What shapes a minibinder for a bacterial recombinase protein

The target is a bacterial resolvase/invertase-type recombinase catalytic domain-containing protein, or possibly one domain of it.

Target sequence: MKKIFNLTAPNKKPERQADSVKYEIKKYIKRERRKELPEGHSCWELDCKIGKDQNQAQVITPDRFSSMIDEFVAQGCESIYVEVLSRAGHRPKKK

Starting minibinder sequence: SREELLDLVFELDEALDDGDERRARYYIRRLRRFFRENPSPDYDFYREVFREYVRRFERRFGRYQ

Predicted structure:
């Protein structure tokens, strides 16, 4: 997923918009993690970015979306860029 | 709290995806209680989402009791 989310809307509080954005991101992540893994893979890896636009997007772990969104709302940002790409991966196993 | 509400909504979503009618009924009951005890408009987004999940439940399992 590569998407621009609005943090503002007519007649809506920023907190309400933030709730919507957090919900949509978490729902997308949940759907991606439930997808059937390709043969030879042990997990879905998530490559996540967030920023004011694609060029300013920073790599984050998925658990940081909520705090980063709250921070952008506090800064008065009208929109944010969010990137969540799933990649079939291998976790190293201790032998 | 908002975090707790988000967690309950996703537990309900998961129960519906799994076709688990009993878990879905449990979380619907939990969410109805929360909204009854917390009538604040601050939770209107989650109230809207909850209504859609109840409609989804009824389409899949018949009427809610």

All structures and binding changes described here come from computational prediction and have not been measured.

What happens when the starting binder, our first baseline, receives E3->H + D17->Y + F45->Q + Y46->H? Predicted binding is greatly reduced. In the baseline, F45 on the binder's third helix lies against target R16, D19, S20 and Y23, and its neighbor Y46 rests on target D19. On the first helix, D17 forms a salt bridge with target K30, while E3 has no steady partner. The variant cannot be placed reliably on the target, so its contacts are unknown. Losing the F45 and Y46 packing is a plausible cause, but the swaps come together and none can be blamed alone.

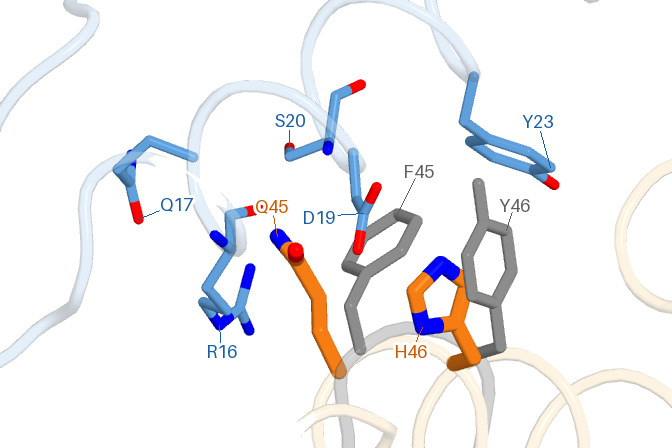
Binder swaps F45->Q + Y46->H, laid onto the baseline's pose near target R16, D19, S20 and Y23, with old side chains in gray, new ones in orange and target residues in blue. Here and below, any dashes link polar atoms that lie close in one sampled model; only those that persist from model to model count as bonds in the text.

How does the binder fare with just F45->E? It comes out far behind in the prediction. Phenylalanine offers a broad, nonpolar face to the target helix between R16 and Y23. Glutamate might seem a good partner for target R16, but it gives up that face and would bring a negative charge near target D19. Either could matter, though no dependable bound structure emerges to show which.

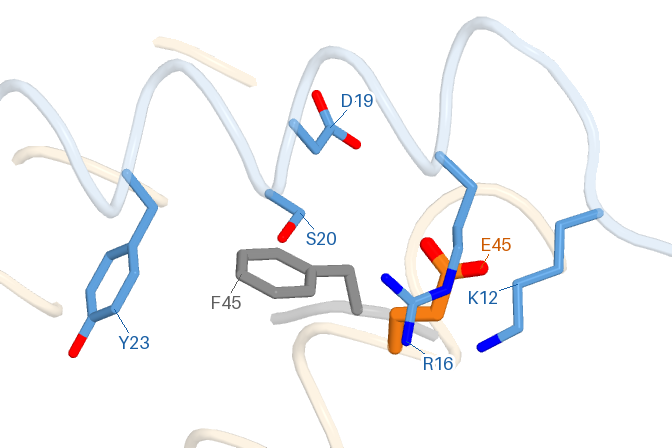
Binder swap F45->E, laid onto the baseline's pose, with target K12, R16, D19, S20 and Y23.

What about the next position along the third helix, with Y46->N? Predicted affinity falls sharply, and the binder's placement becomes uncertain. Asparagine can form hydrogen bonds, but it is much shorter than tyrosine and probably cannot cover target D19 as the ring does.

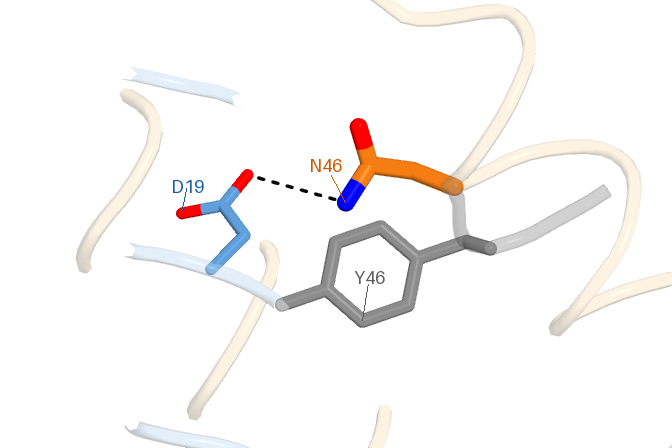
Binder swap Y46->N beside target D19.

Does adding a single hydroxyl group, through F45->Y, make a difference? Yes, the modelled interaction gets much weaker. The ring that lies against target R16, D19, S20 and Y23 is still available, yet the variant finds no convincing position on the target. One reading is that this site has no room for the hydroxyl, or would bury it without a hydrogen-bond partner.

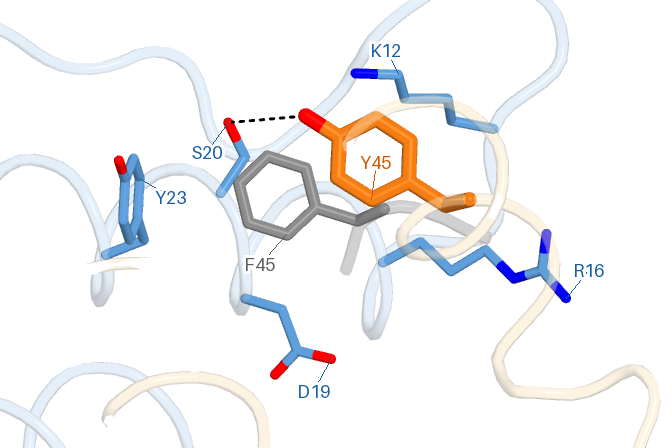
Binder swap F45->Y among target K12, R16, D19, S20 and Y23.

What follows from F10->Y + E14->N + Y46->F + E48->P, spread over the first and third helices? This variant lands far behind the baseline in the prediction, with no trustworthy bound arrangement. Each swap alters a contact: binder F10 lies against target Y23, K26, K27 and K30, binder E14 touches target K30 and pairs with R34, binder Y46 covers target D19, and binder E48 pairs with target R16. The swaps remove the charges behind those salt bridges, and proline tends to disrupt helices, but their separate effects cannot be told apart.

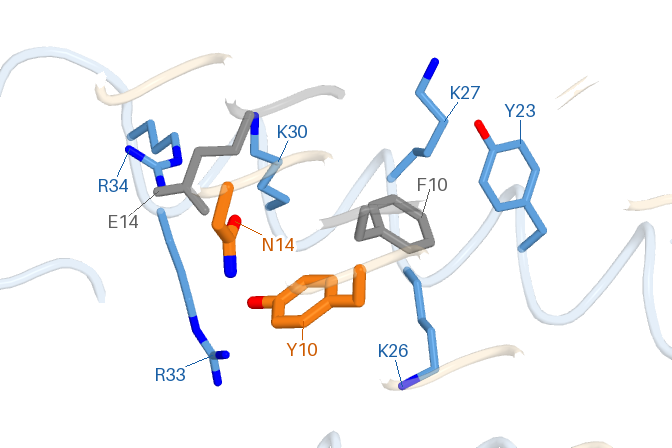
Binder swaps F10->Y + E14->N with target Y23, K26, K27, K30, R33 and R34.

How does a different ring do on the third helix, with Y46->H alone? Predicted binding is reduced, though less severely than with asparagine. The new contacts cannot be read with confidence. Histidine's smaller, more polar ring may preserve a little of what tyrosine offers against target D19.

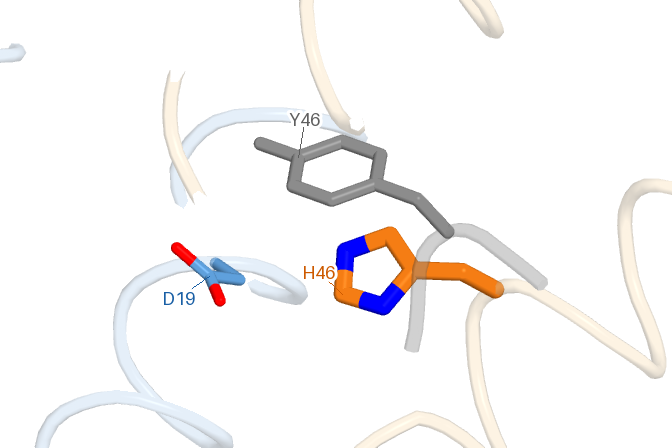
Binder swap Y46->H beside target D19.

And if one nonpolar side chain replaces another, as in F45->V? Predicted affinity falls a long way, and the binder has no well-defined position. Valine is short and branched, and probably cannot span the target surface from R16 to Y23. Together with glutamate and tyrosine, it suggests that this site needs both the size and the nonpolar character of phenylalanine.

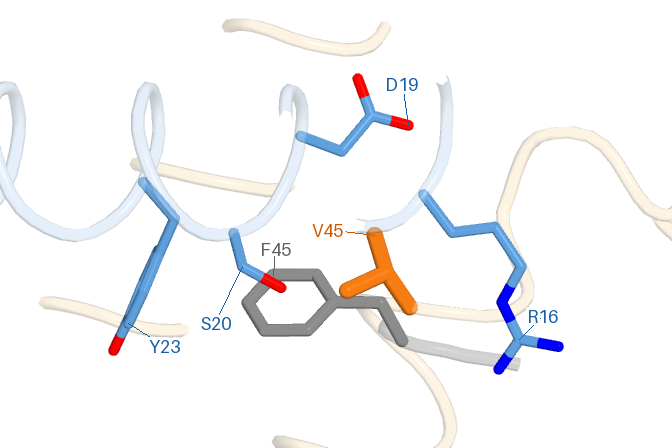
Binder swap F45->V with target R16, D19, S20 and Y23.

Where does E3->A + L6->E + F45->L + Y46->E leave the design? The modelled interaction gets far weaker, so the starting sequence remains the baseline. Binder E3 has no regular contact to lose, but binder L6 normally nestles against target Y23 and K26. The variant puts a charge there, removes both rings at 45 and 46, and would set an acid beside target D19. Any of these could contribute, and the predicted complex is too uncertain to say more.

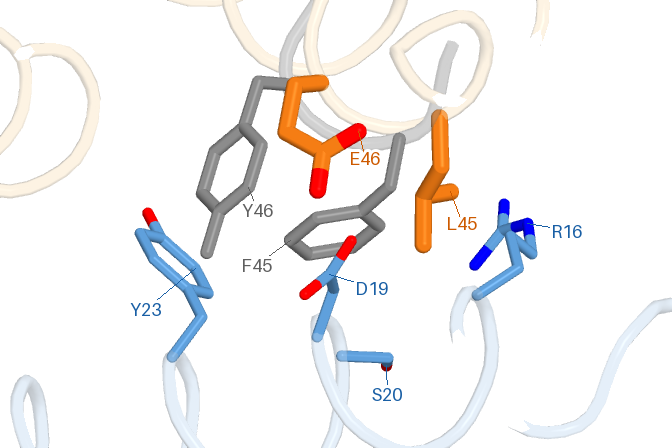
Binder swaps F45->L + Y46->E, laid onto the baseline's pose, with target R16, D19, S20 and Y23.

What does F10->V do in the middle of the first helix? Predicted binding is improved, and this variant becomes the baseline. Valine keeps the contacts with target Y23, K26 and K30 but no longer reaches K27. Its neighbors adjust: binder L6 now meets target K22, binder E11 forms a salt bridge with target K30, and binder D13 trades its bridge to K30 for packing against target K27. A less bulky side chain may let the helix settle more comfortably along the target.

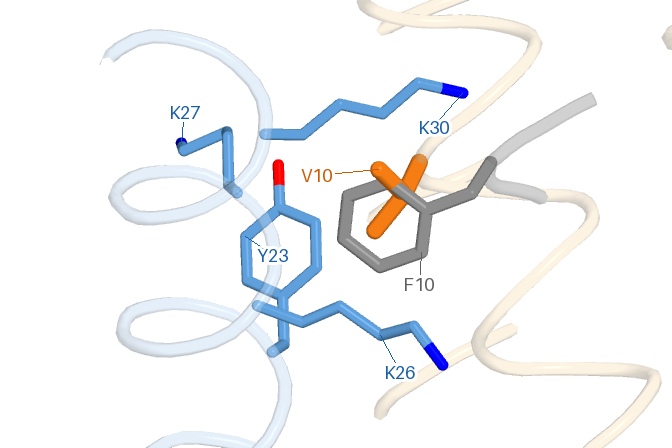
Binder swap F10->V with target Y23, K26, K27 and K30.

How does the new baseline respond to D17->W, near the end of the first helix? Predicted binding is essentially unchanged, and the swap is not kept. Binder D17, which in this baseline forms a salt bridge with target R31, gives way to a ring that leans on the same arginine, while binder E14 loses its packing against target R34. The gains and losses may roughly cancel.

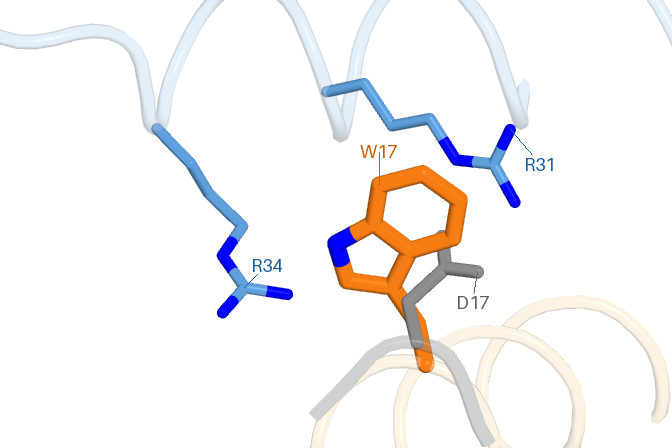
Binder swap D17->W with target R31 and R34.

What is the effect of removing a first-helix charge with D7->N? Predicted affinity stays about level, and the baseline keeps D7. The salt bridge to target K26 becomes a hydrogen bond to the same lysine, which suggests that a neutral polar partner is enough here.

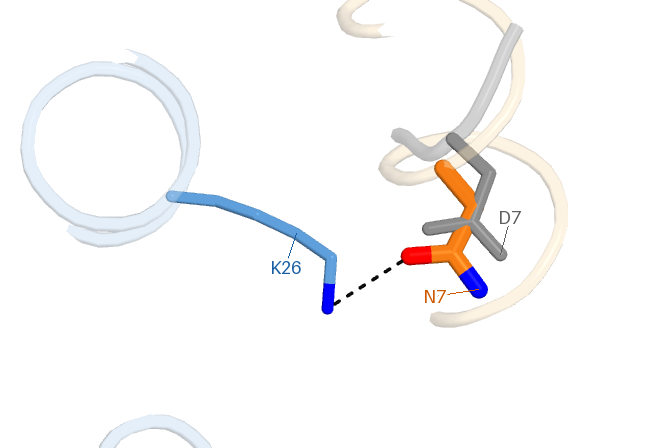
Binder swap D7->N beside target K26.

What if the side chain at binder position 10 grows by one carbon, through V10->L? The variant comes out ahead in the prediction and takes over as the baseline. Leucine touches target Y23, K26 and K27, where valine touches Y23, K26 and K30, and binder D13 gives up its contact with K27. Leucine may fit well against the hydrocarbon stems of the lysines, offering reach without the rigid bulk of a ring.

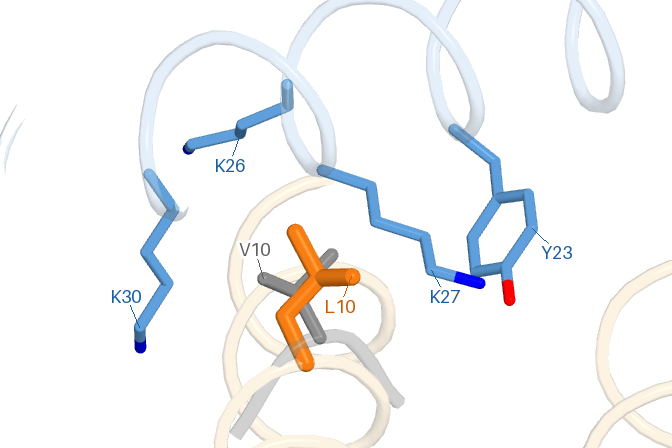
Binder swap V10->L with target Y23, K26, K27 and K30.

Does F35->L, on the binder's second helix, change anything? The modelled interaction is about as strong as before, and the baseline stays as it is. Neither side chain makes steady contact with the target, and leucine presumably serves the binder's own fold about as well as phenylalanine.

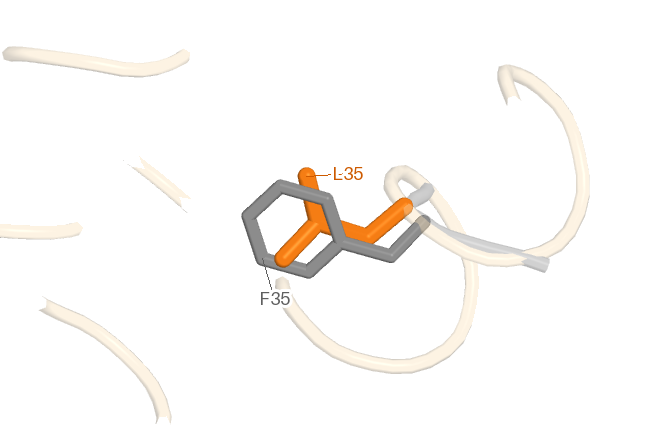
Binder swap F35->L, with no target residue near enough to be drawn.

How does E3->L + L10->Y + E14->W + Y53->L compare with the baseline? Predicted affinity falls steeply, and the variant is set aside. Binder position 3 only grazes target S66 either way. Tyrosine at 10 lies along target K26, K27 and K30 and hydrogen bonds to K30, but loses leucine's contact with target Y23. Tryptophan at 14 rests on target K30 and R34 without the old salt bridge to R34, and leucine at 53 cannot keep the hydrogen bond to target Y23. Binder E11 also loses its bridge to target K30.

New contacts do appear, from binder D13 to target Y23 and K27 and from binder D42 to target K13, but they evidently do not compensate. The lost charge pairs and the return of a ring at position 10 are reasonable suspects, though this variant isolates neither.

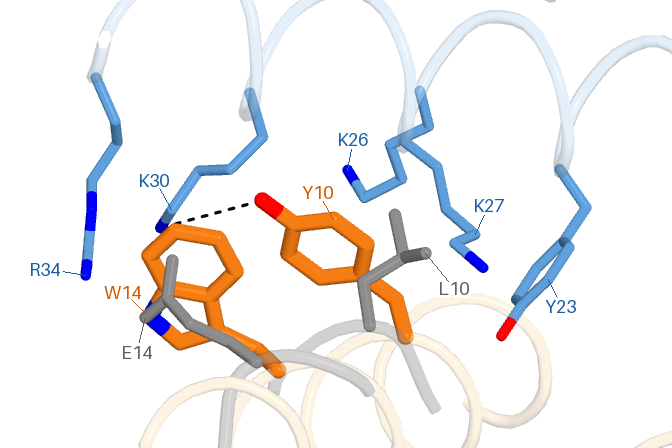
Binder swaps L10->Y + E14->W with target Y23, K26, K27, K30 and R34.

What comes of L10->V + F35->L + F50->L + Y53->D, which involves all three helices? The modelled interaction gets stronger, and all four swaps pass into the baseline. Valine at 10 now touches target Y23, K26 and K27, just as leucine does. Binder positions 35 and 50 have no steady target contact before or after, and aspartate at 53 merely brushes target Y23 in place of the tyrosine's hydrogen bond. Elsewhere, binder Y46 gains a hydrogen bond to target D19 and binder D13 regains target K27, although binder R23 comes close to the similarly charged target K30.

The contacts do not fully explain this result. Valine trails leucine in the earlier direct comparison, and F35->L alone makes little difference. The swaps at 50 and 53, or the combination as a whole, may therefore adjust how the helices sit, but no single swap can take the credit.

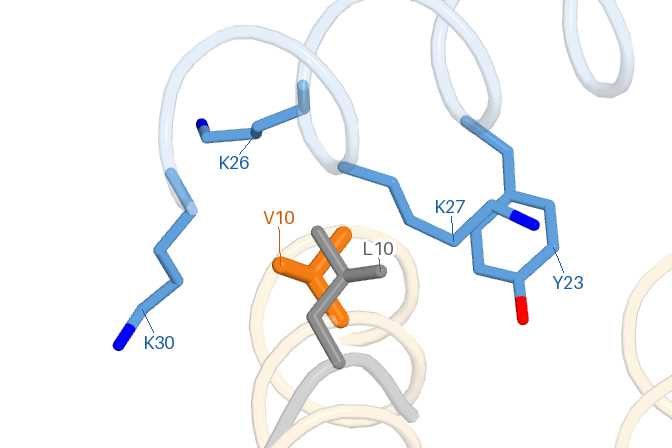
Binder swap L10->V with target Y23, K26, K27 and K30.

What does V9->K bring to the first helix? Predicted binding is reduced, so V9 stays. Lysine still lies against target Y23, as valine does, but the surrounding contacts shift. Binder R2 and L6 gain packing against target D19, and binder D13 gains a hydrogen bond to target Y23. Meanwhile binder L6, V10 and D13 lose their packing against target Y23, K26 and K27, respectively. The long, charged side chain seems to nudge the helix out of its better fit.

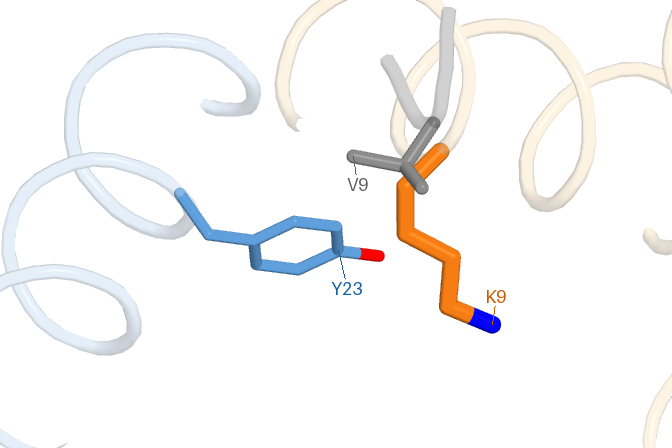
Binder swap V9->K beside target Y23.

The best design overall carries F10->V + F35->L + F50->L + Y53->D. It comes out far ahead of the start in the prediction, and its interface is modelled with confidence.

Final sequence: SREELLDLVVELDEALDDGDERRARYYIRRLRRFLRENPSPDYDFYREVLREDVRRFERRFGRYQ

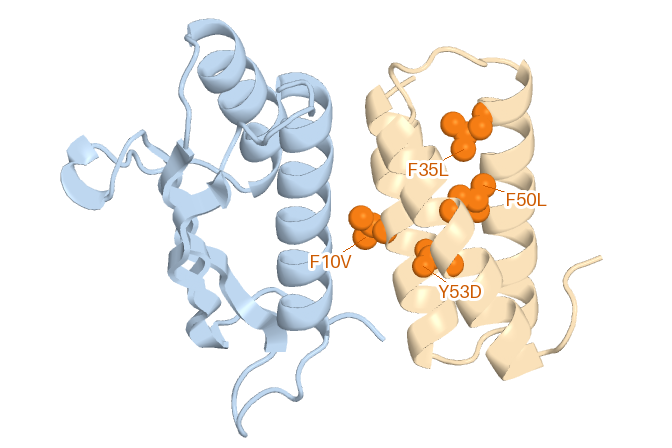
The whole final complex, with the target in pale blue, the binder in pale orange and the side chains that differ from the start as orange spheres.

Against this target, the predictions favor a binder that covers the helical surface around target Y23 with close packing and meets the nearby charges with opposite ones. On the binder's third helix, they favor phenylalanine at 45, against target R16, D19, S20 and Y23, and tyrosine at 46, against target D19. Binder L6, V9, V10 and V49 complete the nonpolar patch around target Y23. Position 10 does best with valine or leucine, and the choice between them may depend on the rest of the sequence.

Around that patch, the best model pairs binder D7 with target K26, binder E11 and E14 with target K30, binder D13 and D17 with target R31, and binder E14 and D18 with target R34. At the other end, binder E48 meets target R16 and binder R2 meets target D19. Some of these charges are dispensable, since asparagine at 7 or tryptophan at 17 leaves predicted binding about the same. The predictions argue against replacing binder F45 or Y46, even with a similar ring, against a bulky aromatic side chain at 10, and against lysine at 9.